Engineer: The target is an ATPase from Flavobacteriaceae, possibly a single domain of it: MSTHKEQNKDYRKTVLISSNKEDVFKSLTEELSNWWGNMDNIVQKEGDIFTISWGKPWFQFKVIEYNALKSITWECIDCNLIIDDLKGIEKEWVGTKLQWNIMPINSNEVEVSLVHQGLIPEIKCYKVCSSTWDSFIGNSLKKYLEEMNN

The starting design is a 64-residue minibinder: QSRREELQELKEELRELKRELRRAERSGGASAKEILLIKFKIERVEEAMAMFFSEKEVREALSQ

Predicted complex (target, then binder):
Amino acid sequence: MSTHKEQNKDYRKTVLISSNKEDVFKSLTEELSNWWGNMDNIVQKEGDIFTISWGKPWFQFKVIEYNALKSITWECIDCNLIIDDLKGIEKEWVGTKLQWNIMPINSNEVEVSLVHQGLIPEIKCYKVCSSTWDSFIGNSLKKYLEEMNN
Amino acid sequence: QSRREELQELKEELRELKRELRRAERSGGASAKEILLIKFKIERVEEAMAMFFSEKEVREALSQ
């Protein structure tokens, strides 16, 4: 048993992508429907509210930080998360924050990272949601950026 | 709306996208980018099915 509270339990993922900061930023603000879920509005500025949905499951976000080409943070302000065989998870993302950072490495490569503040092992959806983020960021986003814009 | 009906709606979306892909590949009028976009939409629907529904239910739905 741990004798102190663990720090930095938040879900984190970093991926190296053969792309550029402009294409990455567009993928996070205008093109979520191409690699993640159906977005109802594009993101243009701090304060914007948008919804990502797959029918019954959906997340509603407010943009709380918007630094063009560098970073963007979404706060989940409401959601309806439904996953077979998991109960009581419908609102688990409410209050969590998704911090995206874009770090150009060179002219052809960029690091993209997510810190999902509040997606921690203690919540019921963590195992499924963290595994799903690994796939969407490490596979879907990377493939999308490397194939569609080359 | 039951979970089976929800899954059936995703299955039908997948069928429509696959038909769209076949038409785009045969016609010669669609660009390489347009074809790739349809393929990514297909993958996204498949990933959503895997995320939200059990593996058994997805397998049974796709076998019909």
């Amino acid at each position: 048993m741990s004798t102190h509270k663990e720090q930095n339990k938040d879900y984190r993922k970093t991926v190296l992508i053969s792309s550029n900061k402009e294409d990455v930023f567009k993928s996070l603000t205008e093109e979520l429907s191409n690699w993640w879920g159906n977005m109802d509005n594009i993101v243009q500025k701090e304060g914007d509210i948008f919804t990502i949905s797959w029918g019954k499951p959906w997340f509603q976000f407010k943009v709380i930080e918007y630094n063009a080409l560098k970073s963007i943070t979404w706060e989940c302000i409401d959601c309806n998360l439904i996953i077979d065989d998991l109960k009581g998870i419908e609102k688990e993302w409410v209050g969590t924050k998704l911090q995206w950072n874009i770090m150009p490495i060179n002219s052809n490569e960029v690091e993209v990272s997510l810190v999902h503040q509040g997606l921690i092992p203690e919540i019921k959806c963590y195992k499924v949601c963290s595994s799903t983020w690994d796939s969407f960021i490490g596979n879907s986003l990377k493939k999308y950026l490397e194939e569609m814009n080359n | 709306q039951s979970r089976r009906e929800e899954l059936q709606e995703l299955k039908e979306e997948l069928r429509e996208l696959k038909r769209e892909l076949r038409r785009a590949e045969r016609s010669g009028g669609a660009s390489a980018k347009e074809i790739l976009l349809i393929k990514f939409k297909i993958e996204r629907v498949e990933e959503a099915m895997a995320m939200f529904f059990s593996e058994k239910e997805v397998r049974e739905a796709l076998s019909q």

What does the site look like?

Analyst: The binder's second helix lies across target residues S33 to N38, W54, and a helical surface from T132 to M148. Its first helix and the loop after the second reach target loops around K56 and D84. Every structure and outcome here is a computed prediction, with no lab measurement behind it. Each variant is compared with the parent, the best design so far.

Engineer: If we introduce E25R, should we expect the binder to improve?

Analyst: No, expect no meaningful change. This first-helix position makes no lasting target contact with either charge.

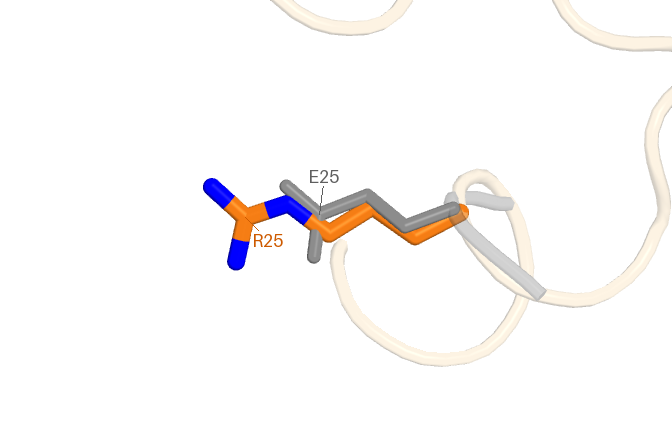
E25R has no target residue near enough to draw; close-ups show old side chains in gray, new ones in orange and target residues in blue. The close-ups each come from a single predicted structure, whose polar contacts are dashed; the text follows the consensus of the predictions, so the two can differ.

Engineer: Real talk, is E6F bad news for binding?

Analyst: Yes, predicted binding suffers. On the first helix, glutamate rests against target K56, whereas phenylalanine meets target W54 and P57. Binder F53 also loses contact with target D84, and binder E57 comes near that like charge. The new packing apparently cannot offset these changes.

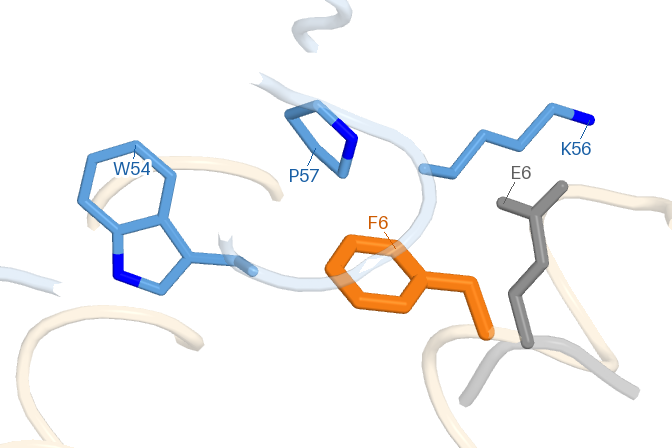
E6F with target W54, K56 and P57.

Engineer: Does K33W reduce affinity for the target?

Analyst: Yes, predicted affinity falls sharply. The second-helix lysine lies against target M148, and with tryptophan the binder has no reliable placement. The rigid ring may fit poorly where a flexible chain sits.

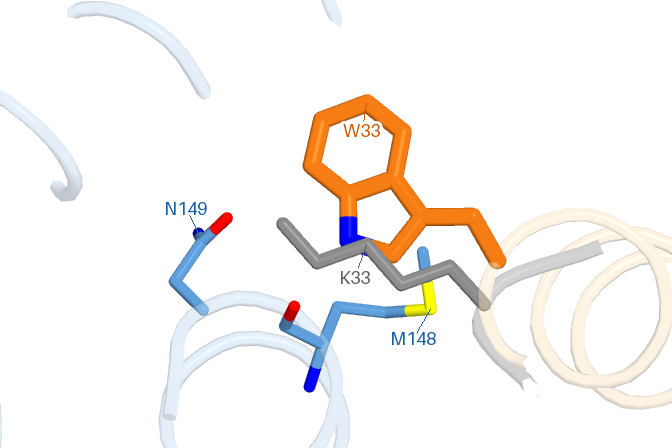
K33W overlaid on the parent's pose, with target M148 and N149.

Engineer: Does binding get worse or better with R3D?

Analyst: Much worse, the prediction says. The first-helix arginine touches target I82 and forms a salt bridge with target D84. The variant's docking is uncertain, plausibly because aspartate turns that attraction into repulsion.

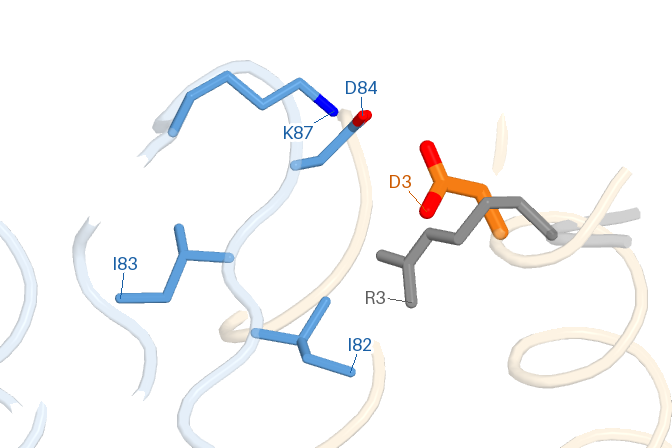
R3D with target I82, I83, D84 and K87.

Engineer: Should we expect an improvement from L37F together with F53Y?

Analyst: No, expect a steep decline. In the parent, second-helix L37 sits against target N34, and loop residue F53 against target D84. Both swaps add bulk and no dependable complex emerges, but neither can be blamed alone.

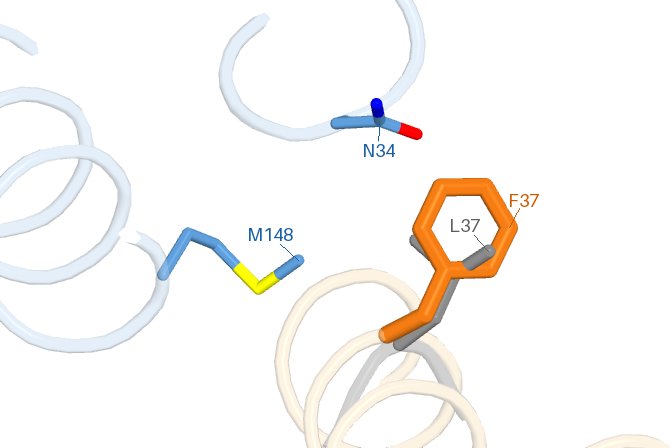
L37F with target N34 and M148.

Engineer: Is F53A bad news for binding?

Analyst: Yes, modelled binding suffers badly. Alanine removes the ring that lies against target D84, and the binder's position becomes uncertain. That ring may help seat the binder's loop against the target's.

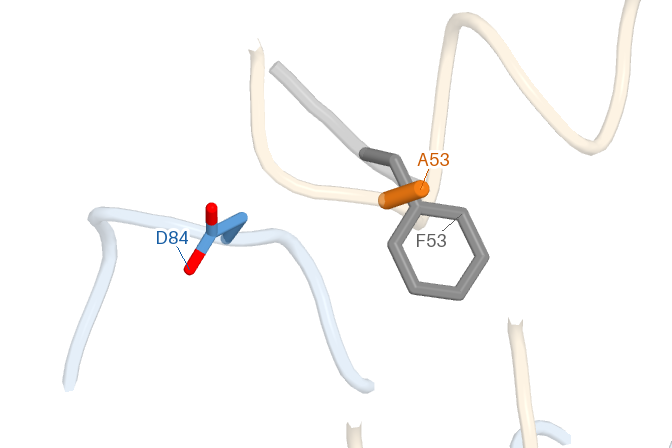
F53A with target D84.

Engineer: Does R3Q with K33P reduce affinity?

Analyst: Yes, computed affinity drops a long way, with no trustworthy bound arrangement. Glutamine lacks the charge for a salt bridge to target D84, and proline may distort the second helix beside target M148. Either or both could be responsible.

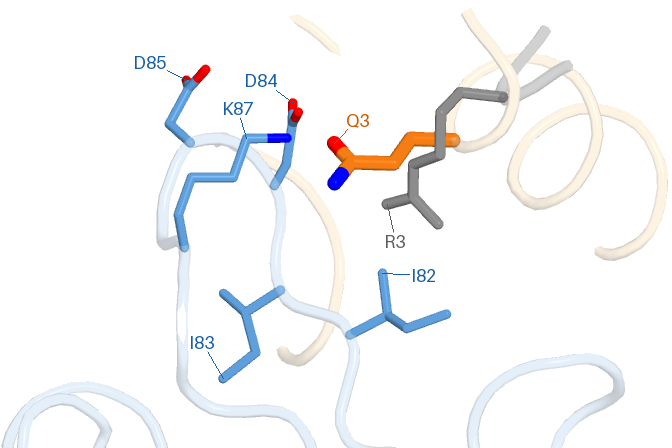
R3Q with target I82, I83, D84, D85 and K87.

Engineer: Is binding worse or better with E47V?

Analyst: Most likely neither, by the prediction. Valine keeps this second-helix position against target F136 but gives up the hydrogen bond to target S140. Other shifts may balance that loss: binder E43 bonds to target N139 and binder R44 touches target G37, although binder E57 nears the negative target D84. The swap is not kept.

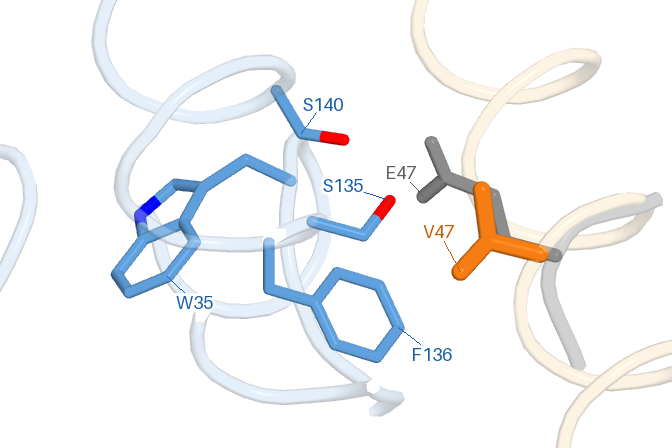
E47V with target W35, S135, F136 and S140.

Engineer: If we introduce F40A, should the binder improve?

Analyst: No, expect a decline. From the middle of the second helix, phenylalanine nestles among target K143, Y144, E147 and M148, while alanine only grazes target N34 and Y144. New hydrogen bonds from binder E43 and E47 to target N139 seem a poor replacement for that buried surface.

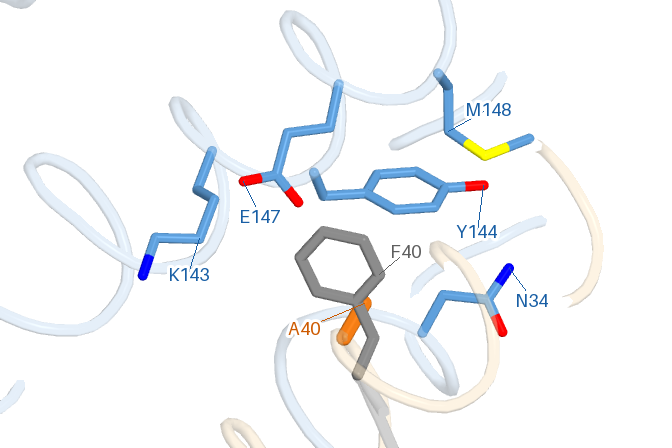
F40A with target N34, K143, Y144, E147 and M148.

Engineer: Is F40S with M51Q bad news?

Analyst: Yes, predicted binding suffers severely, and the binder cannot be placed with confidence. Serine removes the same ring, while glutamine puts a polar amide where second-helix methionine meets target T132. F40A suggests the missing ring contributes, but glutamine's share is unknown.

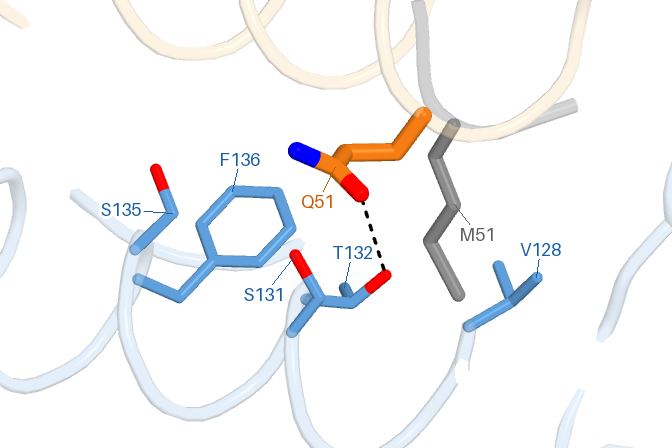
M51Q with target V128, S131, T132, S135 and F136.

Engineer: Does M51T reduce affinity?

Analyst: No, predicted affinity increases. Threonine still sits against target T132, and binder R44 gains contact with target G37. A short side chain with a hydroxyl may suit its small polar neighbour, though the contacts alone explain little. M51T is carried forward in the new parent.

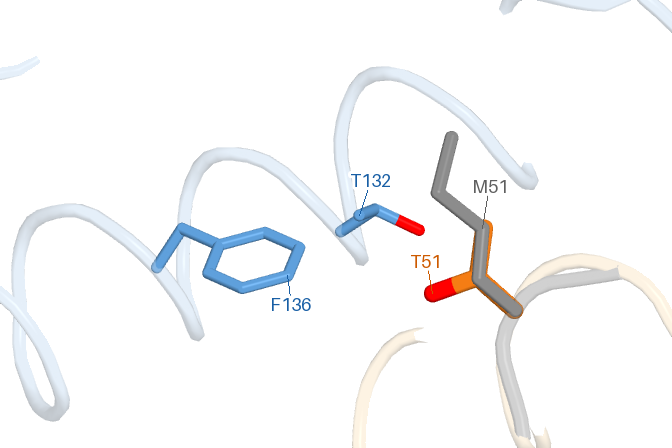
M51T with target T132 and F136.

Engineer: Does binding get worse or better with L37E plus A48R?

Analyst: Far worse, as modelled. This parent's L37 touches target N34 and M148, and glutamate keeps only M148. Further along the second helix, arginine retains alanine's contact with target W54 and adds a hydrogen bond to its backbone. Meanwhile, binder R44 moves its hydrogen bond from the backbone of target S33 to that of N34, and loses target W36 and G37. That disruption may outweigh the added bond, but neither swap is isolated.

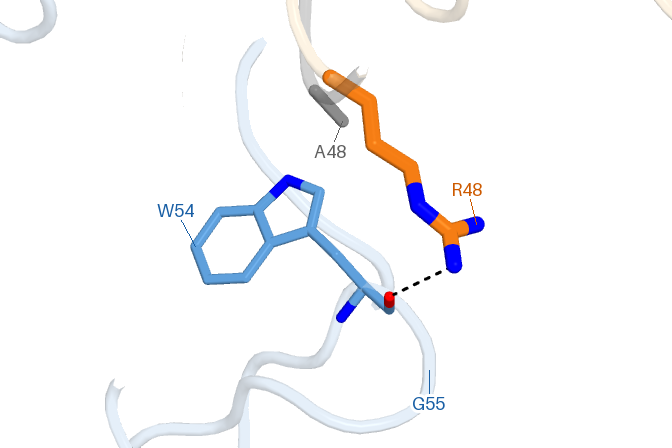
A48R with target W54 and G55.

Engineer: Should we expect R44Y to improve the binder?

Analyst: No, expect a decline. The second-helix arginine hydrogen-bonds to target N38 and the backbone of target S33, lying along W35, W36 and G37. Tyrosine keeps all of this and adds packing against target S33, N34 and F136, so the contacts don't explain the loss. Positive charge or flexibility may matter more here than extra contact.

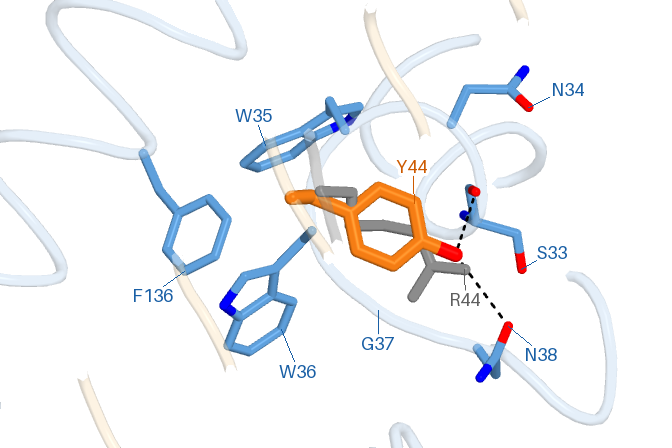
R44Y with target S33 through N38 and F136.

Engineer: Is F53N bad news for binding?

Analyst: Yes, a large loss is predicted, with no settled placement. Asparagine is smaller and more polar than the ring it replaces beside target D84. Together with F53A, this suggests the loop needs phenylalanine's broad nonpolar surface.

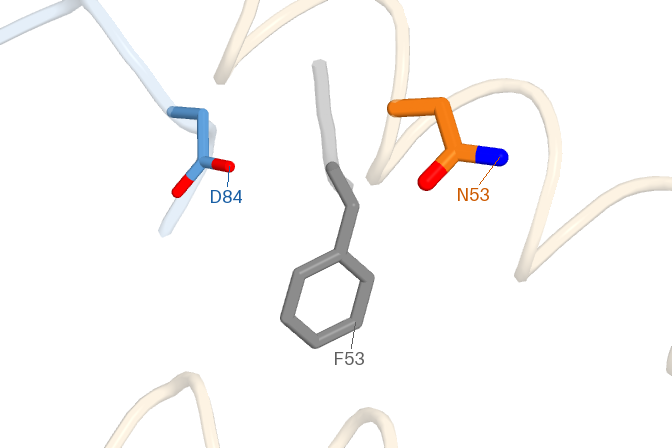
F53N overlaid on the parent's pose, with target D84.

Engineer: Does F52N reduce affinity?

Analyst: Yes, expected affinity falls steeply. At the end of the second helix, F52 presses against target W54 and P57 while its backbone hydrogen-bonds to that of target D84. Asparagine could in principle keep that bond, yet no reliable complex results, so the ring probably holds this segment in place.

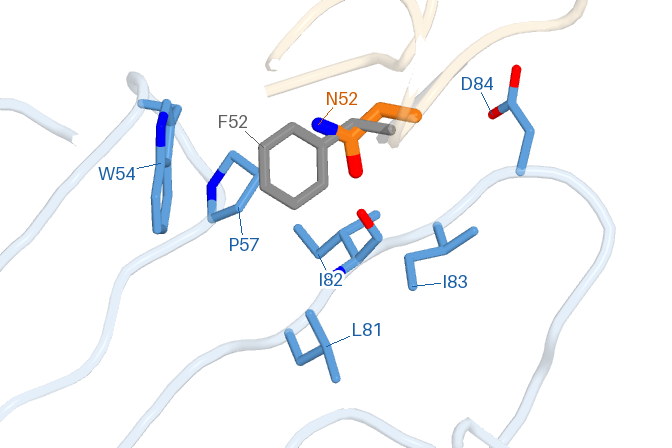
F52N overlaid on the parent's pose, with target W54, P57 and L81 through D84.

Engineer: Is binding worse or better with L10M and R44K together?

Analyst: Better, according to the prediction. First-helix position 10 only brushes target W54 with either side chain. Lysine keeps arginine's hydrogen bonds to target S33 and N38 and its packing against W35 and W36, losing only G37. Unlike tyrosine, it stays positive and flexible, and its smaller tip may fit more easily. The contacts don't establish which swap helps, and both join M51T in the parent.

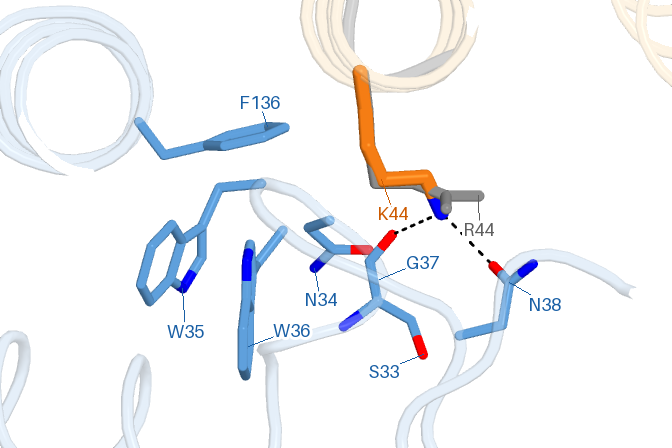
R44K with target S33 through N38 and F136.

Engineer: If we introduce L37N, should we expect an improvement?

Analyst: No, expect a large decline. Leucine rests against target N34, which asparagine hardly reaches. Farther away, binder F53 loses target D84 and binder E57 approaches that like charge. Leucine's shape and nonpolar surface may help position the whole helix.

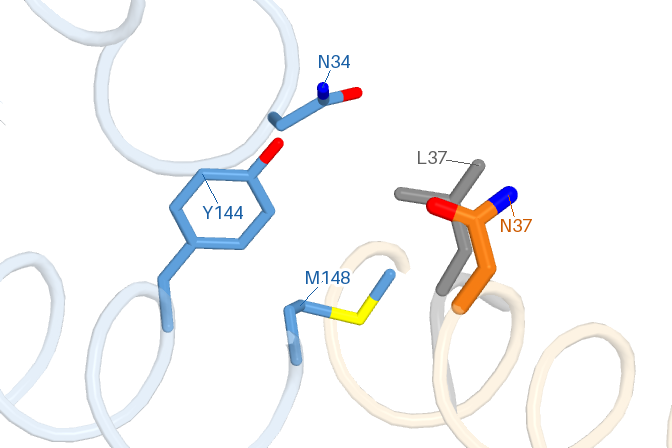
L37N with target N34, Y144 and M148.

Engineer: Is K41Q bad news for binding?

Analyst: No, the prediction is neutral. The second-helix lysine skims target N34, while glutamine hydrogen-bonds to the backbone of target S33. Such a bond may gain little over bonding to water. The parent keeps K41.

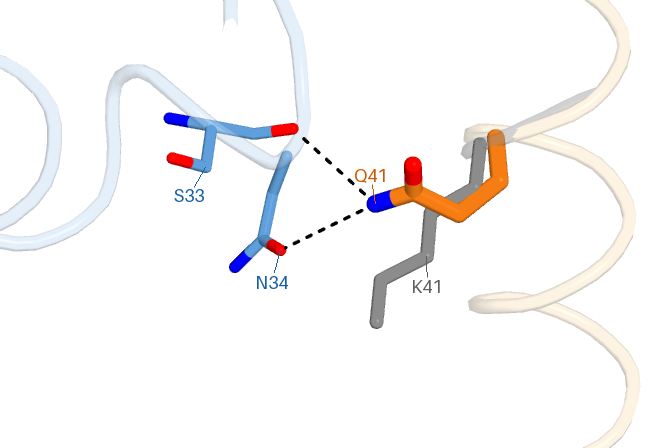
K41Q with target S33 and N34.

Engineer: Does K41R with S54F reduce affinity?

Analyst: Yes, computed affinity drops greatly, and the docking becomes uncertain. Arginine preserves the charge near target N34. Binder S54 makes a backbone hydrogen bond with target D84, and a bulky ring could crowd those loops, although the pair leaves the cause open.

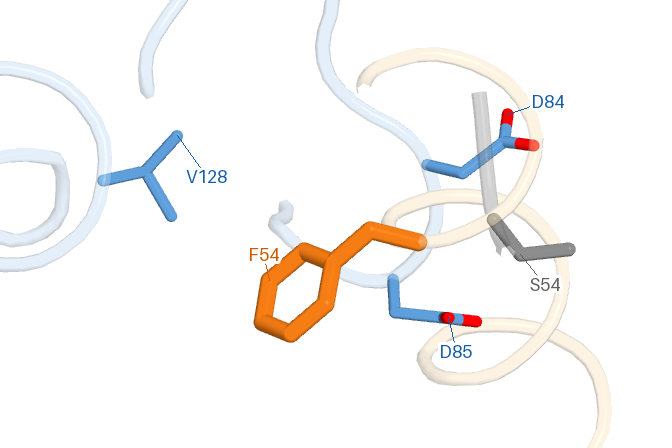
S54F overlaid on the parent's pose, with target D84, D85 and V128.

Engineer: Which design comes out best overall?

Analyst: The one carrying L10M, R44K and M51T, predicted to bind far better than the start: QSRREELQEMKEELRELKRELRRAERSGGASAKEILLIKFKIEKVEEAMATFFSEKEVREALSQ

Its interface is modelled with confidence, and T51 there both touches and hydrogen-bonds to target T132.

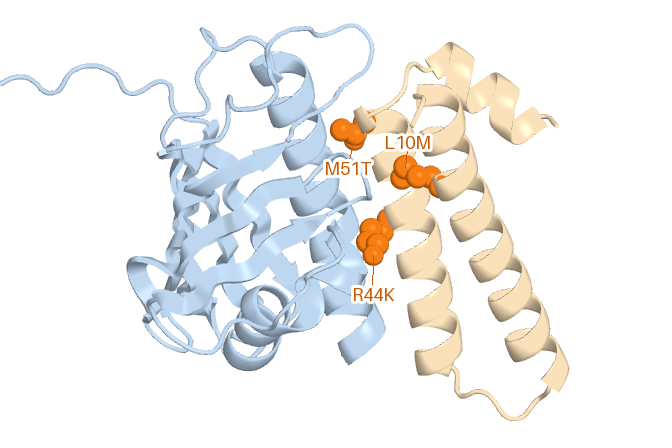
The final complex, with the target pale blue, the binder pale orange and the L10M, R44K and M51T side chains as orange spheres.

Engineer: So what does this target want from a binder?

Analyst: The predictions favor nonpolar anchors along and just beyond the second helix: leucine at 37 against target N34, and phenylalanines at 40 against the target's K143 to M148 stretch, at 52 against target W54 and P57, and at 53 against target D84. They also favor keeping binder R3 opposite target D84, E6 beside target K56, and K33 beside target M148.

At binder position 44 they favor a flexible, positive hydrogen-bond donor for target S33 and N38, with lysine doing best in the company of M10. At 51 they favor threonine facing target T132. Binder positions 25, 41 and 47 each tolerate the single swap tried.

They weigh against shrinking the anchors or making them polar, reversing the charge at 3, and placing aromatic rings at 6, 33 or 44. An added contact or hydrogen bond is not enough by itself to improve predicted binding.